Interviewer: The target is an Actinomycetes protein of the polyketide cyclase/dehydrase/lipid transport family, and the binder is a 64-residue helical miniprotein.

Target: MMLTTSAVARADLGAAWAVLRDVTDWPRWTASMTTVERLDDGPLRLGSQARIKQPGMPALVWEVTTFEDEAEFSWTNRSPGVRTVGRHLLHRNADGSTRITLELHQTGPIAGLLNLMSGRRNRRYLELEVAGLKAASEAADQG

Starting binder: MSEEERQEILDVIDLAAEKKREFGEEGIDDALDDPEIKAKMQDILSNPEKAKLAQERIKKVFGQ

Computed backbone of the complex, before any changes:
Amino acid sequence: MMLTTSAVARADLGAAWAVLRDVTDWPRWTASMTTVERLDDGPLRLGSQARIKQPGMPALVWEVTTFEDEAEFSWTNRSPGVRTVGRHLLHRNADGSTRITLELHQTGPIAGLLNLMSGRRNRRYLELEVAGLKAASEAADQG
Amino acid sequence: MSEEERQEILDVIDLAAEKKREFGEEGIDDALDDPEIKAKMQDILSNPEKAKLAQERIKKVFGQ
Repeated sequence: MMLTTSAVARADLGAAWAVLRDVTDWPRWTASMTTVERLDDGPLRLGSQARIKQPGMPALVWEVTTFEDEAEFSWTNRSPGVRTVGRHLLHRNADGSTRITLELHQTGPIAGLLNLMSGRRNRRYLELEVAGLKAASEAADQG
Repeated sequence: MSEEERQEILDVIDLAAEKKREFGEEGIDDALDDPEIKAKMQDILSNPEKAKLAQERIKKVFGQ
């Protein structure tokens, strides 16, 4: 199962990337995140972990499982019966703007059931994230 | 689990599939706004035997 949404930010890719990788700041620009607490020191990188609390959900630990500087990162949560991957991709458009693509992948024995029960929330949270990242990136690029 | 419980699980999954065919994702969303259906789905999720049955039915009727 996969959900995806995208938006175009009127911002340079480097500015958008700086906002995206500053994960502890996400609650300032998206209501889908209550807290994001880094569990390790240093810059976000492959293997970095964060404890994330979202409304209506228990706090969960996510681990960065894909990281390509100024292009994408993914993090993965492993819960009983379901593995969830959040992908965050940035692409520089010809006009200098940045396309943001967010994906949510769920796999495992209960993934179909969770998709059925949580579909509205998952779509809403992804929409909040992409809209918030767009707005925050545009604000950061303009100063 | 009883045969009645088993049939109730299959029925709620089949209802969700019917709503999706008729109204798309909004049909599923609207069905889950019903507190009785939501409670049945939460009970299914909390019980491994029921969740397995539901997941098998979902794969069959939703093509997963």

Where do they meet?

Designer: Along a target loop, G108 to I110, and the helical stretch after it, which offers hydrophobic L113, L114, L116 and M117, then positively charged R120 and R123. Every structure and outcome here is a computed prediction, unverified by measurement.

Interviewer: Binder I28 rests on target L116, and binder D30 grazes target R120. Is I28V+D30P predicted to strengthen or weaken binding?

Designer: Predicted to weaken it greatly, leaving no reliable bound pose. Proline may disrupt helix 2 and valine may reach less far, but their effects can't be separated.

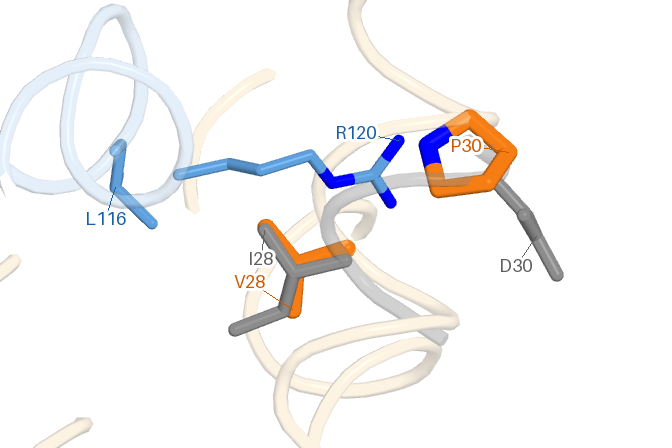
I28V+D30P near target L116 and R120, with old side chains gray, new ones orange and target residues blue. In every panel, a dashed line is a polar contact in that particular model; the text follows the consensus of the predictions, so the two can differ.

Interviewer: Binder K52, in helix 4, has no steady target contact. What's the verdict on K52I?

Designer: Favourable: predicted binding improves, and this becomes the working design. Isoleucine makes no steady contact either, and binder Q42 loosens from target M117, so the contacts don't explain the gain.

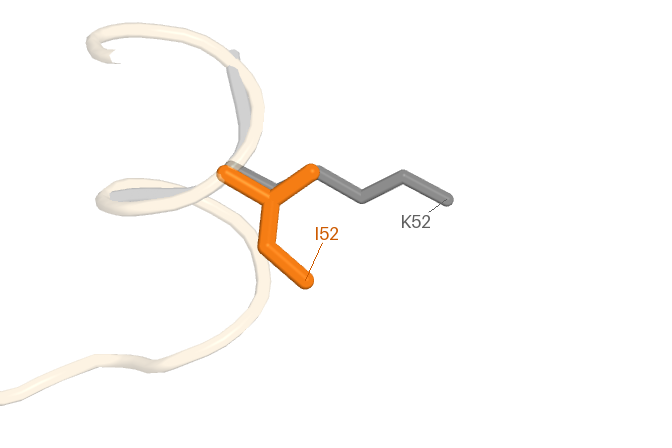
K52I, with no target residue close enough to draw.

Interviewer: Binder I44, in helix 3, brushes target L113. Does I44M make the binder less effective?

Designer: Yes, far less in the prediction, with no dependable placement. Perhaps methionine packs differently within this binder, but so light a contact explains little.

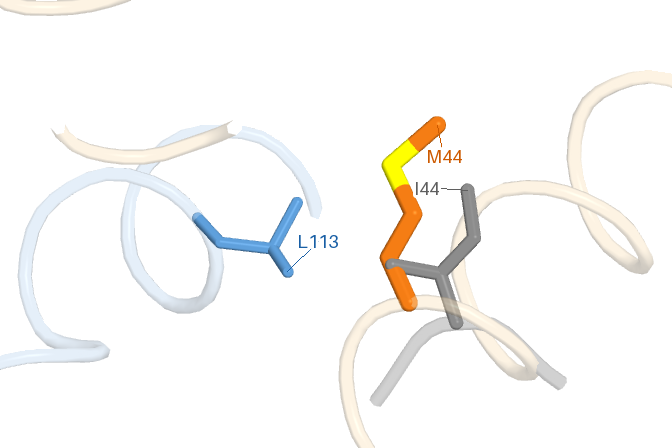
I44M beside target L113.

Interviewer: In binder helix 4, A54 grazes target L113, while I58 lies against target G112 and L113. Characterise the outcome of A54Y+I58K.

Designer: Severely impaired binding is predicted, and the pose becomes uncertain. Tyrosine could crowd the interface, or lysine could bury a charge there, or both.

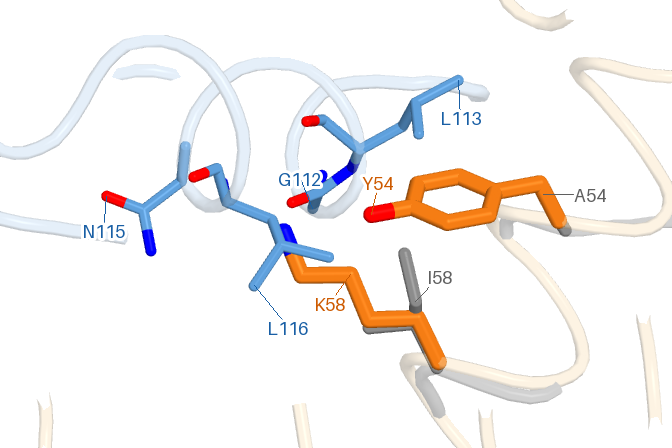
A54Y+I58K laid onto the earlier pose, with target G112, L113, N115 and L116.

Interviewer: Binder Q55, also in helix 4, touches target P109, I110 and G112 and hydrogen-bonds to the backbone of G112 and L113. With Q55D, which way would binding move?

Designer: Upward, the model suggests, so it joins the working design. Aspartate keeps both hydrogen bonds and the loop contacts, though not the G112 packing, and binder I58 gains target L116. A carboxylate probably suits the exposed backbone NH groups where the target helix begins.

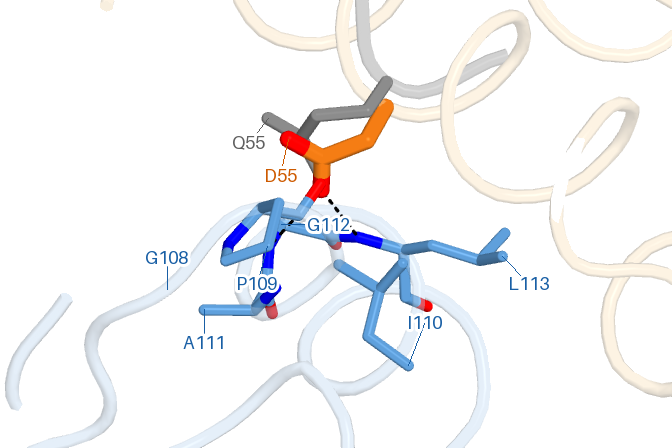
Q55D with target G108 through L113.

Interviewer: Binder A51, a turn earlier, lightly touches target I110 and L113. Should A51W strengthen or weaken binding?

Designer: It is predicted to weaken it sharply. Tryptophan reaches target P80, G81, P109 and I110, but binder D29 and D33 lose polar links to the target arginines. The bulky ring may shift the binder, costing more than the added contacts provide.

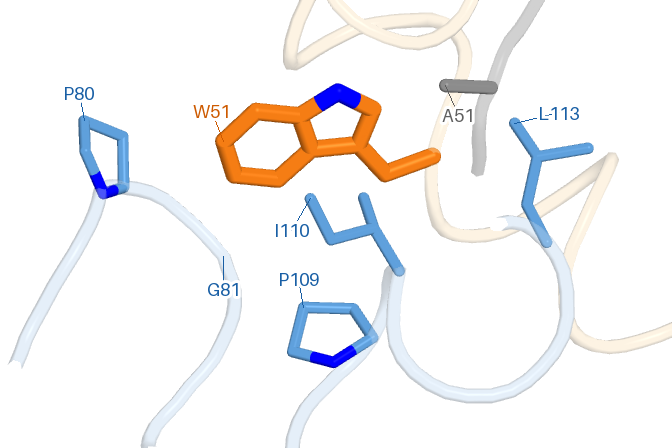
A51W with target P80, G81, P109, I110 and L113.

Interviewer: Binder A16, in helix 1, sits on target L116, and binder Q42, in helix 3, skims target M117. What's the verdict on A16I+Q42N?

Designer: Favourable, with better predicted binding, and both substitutions carry forward. Each keeps its partner, while binder D55 packs against target G112 and binder K59 hydrogen-bonds to the target G108 backbone. Isoleucine may cover L116 more fully, though neither substitution can take sole credit.

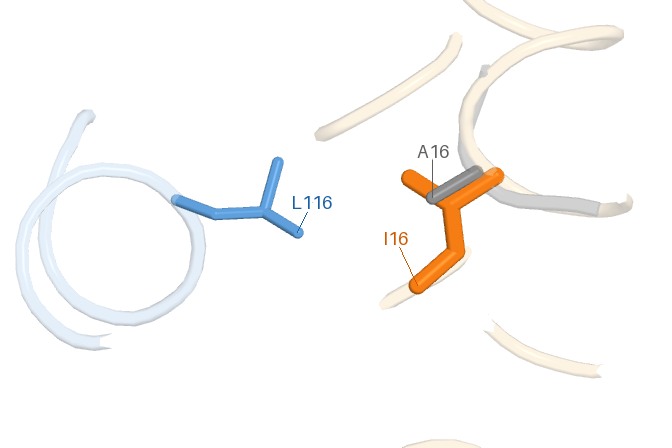
A16I beside target L116.

Interviewer: Binder I16 now meets target L116, and binder L45, in helix 3, meets target L113, L114 and M117. Does I16K+L45F render the binder less effective?

Designer: Yes, much less, by prediction, and no convincing complex forms. Charge beside a leucine or an oversized ring could each be responsible.

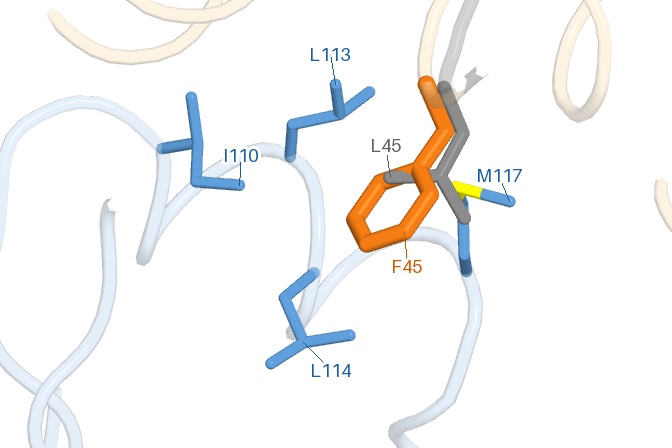
L45F with target I110, L113, L114 and M117.

Interviewer: Binder N47 lies in a loop without lasting target contact. Characterise the outcome of N47D.

Designer: Essentially unchanged predicted binding, so the working design keeps N47. Aspartate finds no partner either, which probably explains the indifference.

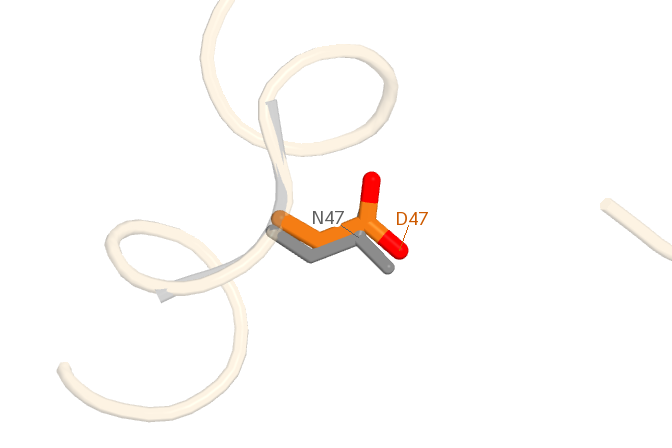
N47D, with no target residue within drawing range.

Interviewer: Binder L32, in helix 2, leans on target M117. If the working design acquires L32G, where does binding go?

Designer: Steeply downward, in the model. Glycine hardly reaches M117, and two hydrogen bonds to the target backbone go, from binder D55 to A111 and binder K59 to G108. Glycine likely leaves a cavity and loosens the helix.

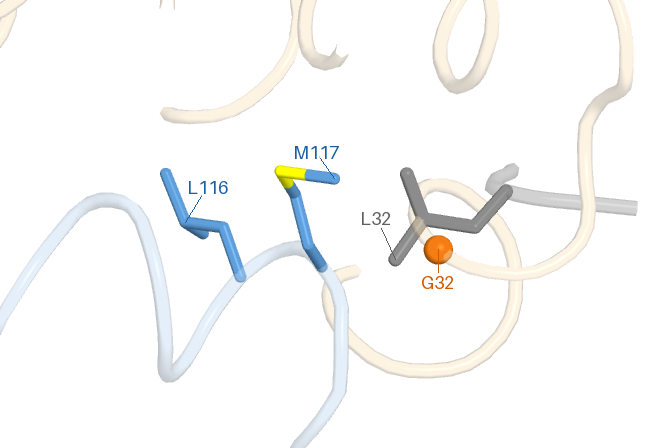
L32G with target L116 and M117.

Interviewer: Binder D29, in helix 2, forms salt bridges with target R120 and R123, plus packing and a backbone hydrogen bond with R120. Is D29N predicted to strengthen or weaken binding?

Designer: Neither; predicted binding stays about the same, and D29 stays. Asparagine retains only the R120 packing, suggesting those polar links add little net benefit, perhaps because water competes for them.

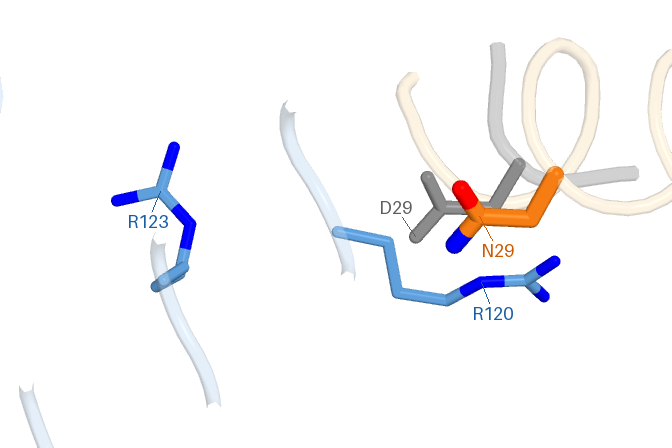
D29N with target R120 and R123.

Interviewer: A turn from D29 and its arginine contacts, binder E25 pairs with target R123. What's the verdict on E25R+D29K?

Designer: Unfavourable, with weaker predicted binding. Binder R25 lies against R123 and K29 against R120, without salt bridges. Repulsion between like charges is plausible, though each substitution's share is unknown.

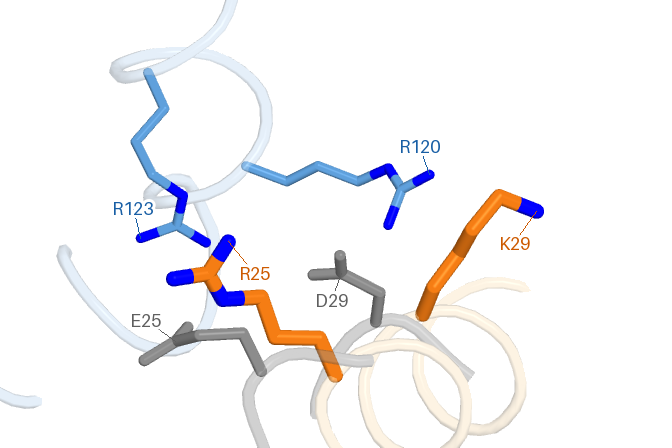
E25R+D29K with target R120 and R123.

Interviewer: Binder D29 bridges both target arginines. Does D29E make the binder less effective?

Designer: Yes, it is predicted to. Glutamate keeps both salt bridges but loses the backbone hydrogen bond, and binder D55 stops packing against target G112. Asparagine loses that bond harmlessly, so extra length seems the likelier problem.

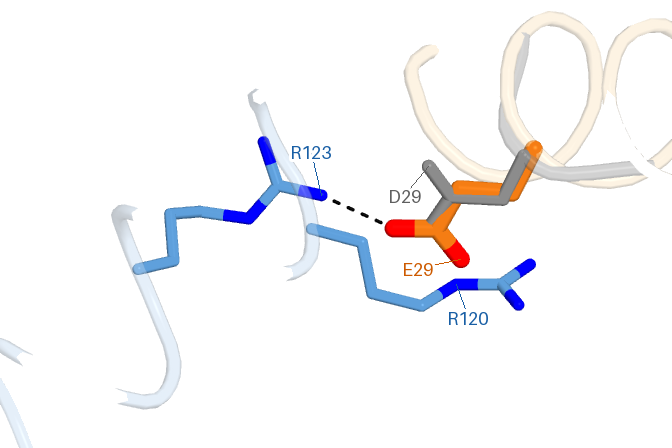
D29E with target R120 and R123.

Interviewer: Binder D55 nestles against the target loop, now hydrogen-bonding to the backbone of A111, G112 and L113. Characterise the outcome of D55I.

Designer: Heavily impaired predicted binding, with no trustworthy pose. An isoleucine side chain cannot accept hydrogen bonds, so it probably removes an anchor.

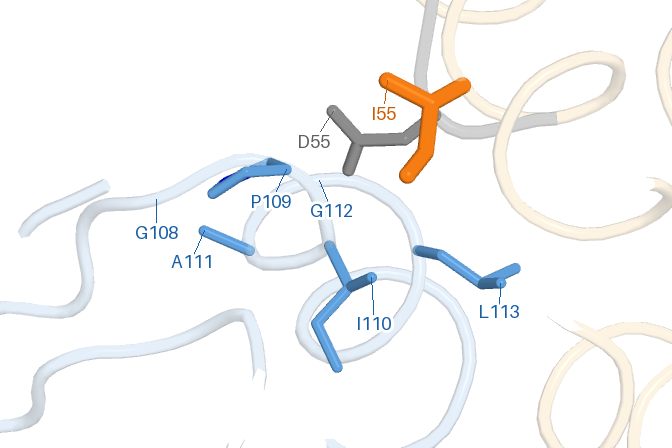
D55I with target G108 through L113.

Interviewer: Binder F62, in helix 4, covers target L116. Which direction would binding take with F62E?

Designer: Downward, the prediction says. Glutamate holds no steady contact, and binder D55 and I58 ease off target G112, although binder A54 gains target L113. The leucine likely needs a nonpolar partner here.

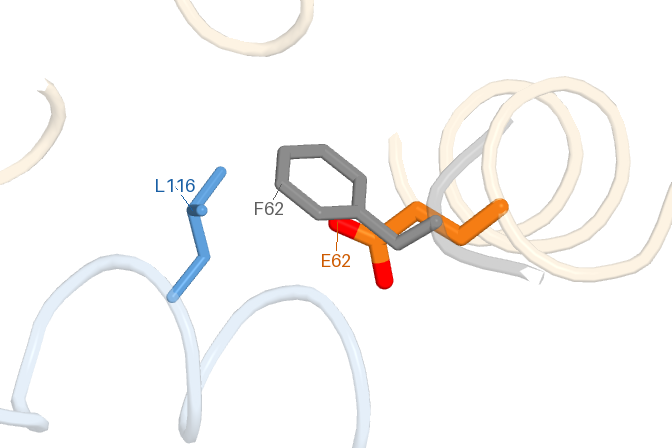
F62E beside target L116.

Interviewer: Binder D33, in helix 2, forms a salt bridge with target R120. Should D33N strengthen or weaken binding?

Designer: It is expected to weaken it. Asparagine disengages, binder D29 loses its backbone hydrogen bond and its bridge to target R123, and binder D55 loses its bond to target A111. Charge seems to matter more at 33 than at 29.

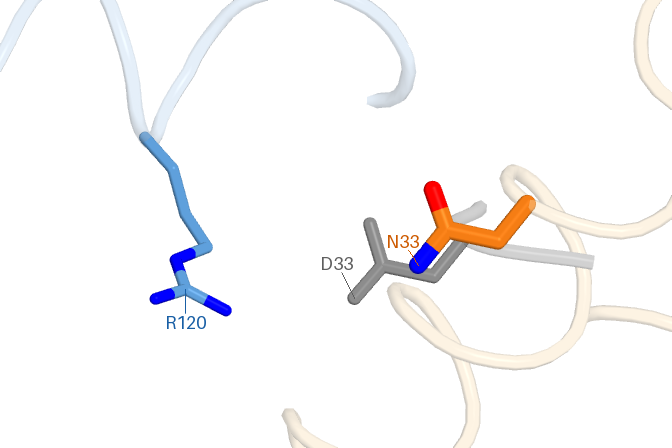
D33N beside target R120.

Interviewer: Binder L45 spans target L113, L114 and M117. What's the verdict on L45I?

Designer: Neutral. Predicted binding is about level, so L45 stays. Isoleucine loses L114 but holds the other two, and binder A54 picks up L113. Similar size and hydrophobicity apparently suffice.

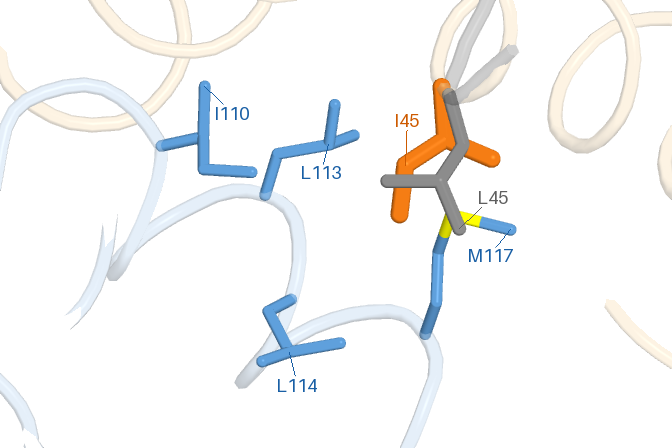
L45I with target I110, L113, L114 and M117.

Interviewer: At that same leucine, with its three partners, does L45P render the binder less effective?

Designer: Yes, drastically, in the model, which finds no settled pose. Proline probably distorts helix 3 while removing hydrophobic surface.

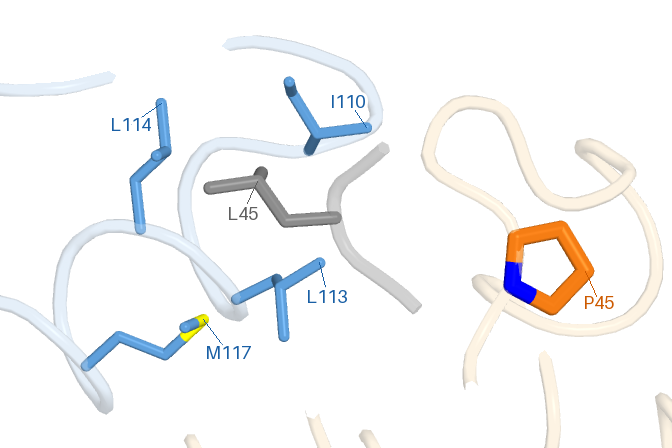
L45P laid onto the earlier pose, with target I110, L113, L114 and M117.

Interviewer: Binder D29 engages both target arginines, and binder I44 brushes target L113. Characterise the outcome of D29E+I44M.

Designer: Impaired predicted binding. E29 keeps the salt bridges and M44 still brushes L113, but binder K59 loses its bond to target G108. The outcome resembles D29E alone, so methionine's earlier, larger penalty may depend on the surrounding sequence.

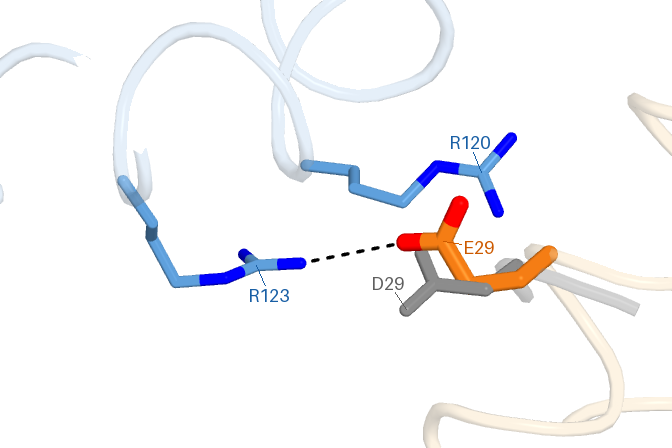
D29E beside target R120 and R123.

Interviewer: Which design comes out best overall?

Designer: The one carrying A16I+Q42N+K52I+Q55D. It has a confidently modelled interface and is predicted to bind far better than the start.

Final binder: MSEEERQEILDVIDLIAEKKREFGEEGIDDALDDPEIKAKMNDILSNPEKAILADERIKKVFGQ

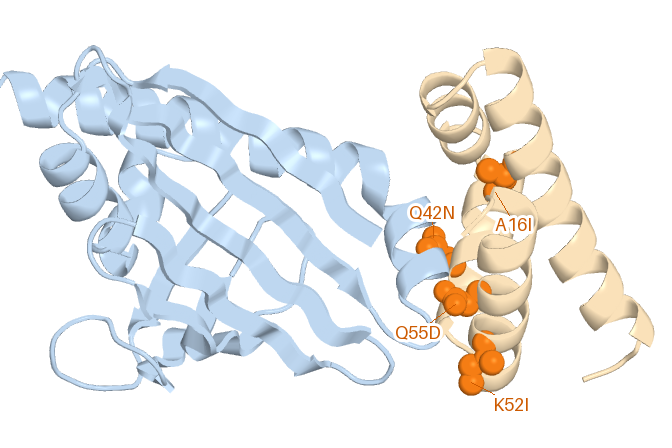
The final complex, target pale blue and binder pale orange, with changed side chains as orange spheres.

Interviewer: What does this target want from a binder?

Designer: The predictions favour hydrophobic cover for target L113, L114, L116 and M117, supplied by binder I16, I28, L32, M41, L45, I58 and F62, with leucine or isoleucine serving at 45. They favour aspartate at binder 55, accepting hydrogen bonds where the target helix begins, with binder K59 reaching the adjacent loop. Facing the target arginines, they favour an acid at binder 33, a short aspartate or asparagine at 29, and possibly an acid at 25.

They argue against helical prolines, glycine at 32, tryptophan at 51, a nonpolar residue at 55 and glutamate at 29 or 62. Paired substitutions also suggest keeping positive charge away from both the hydrophobic patch and the arginines.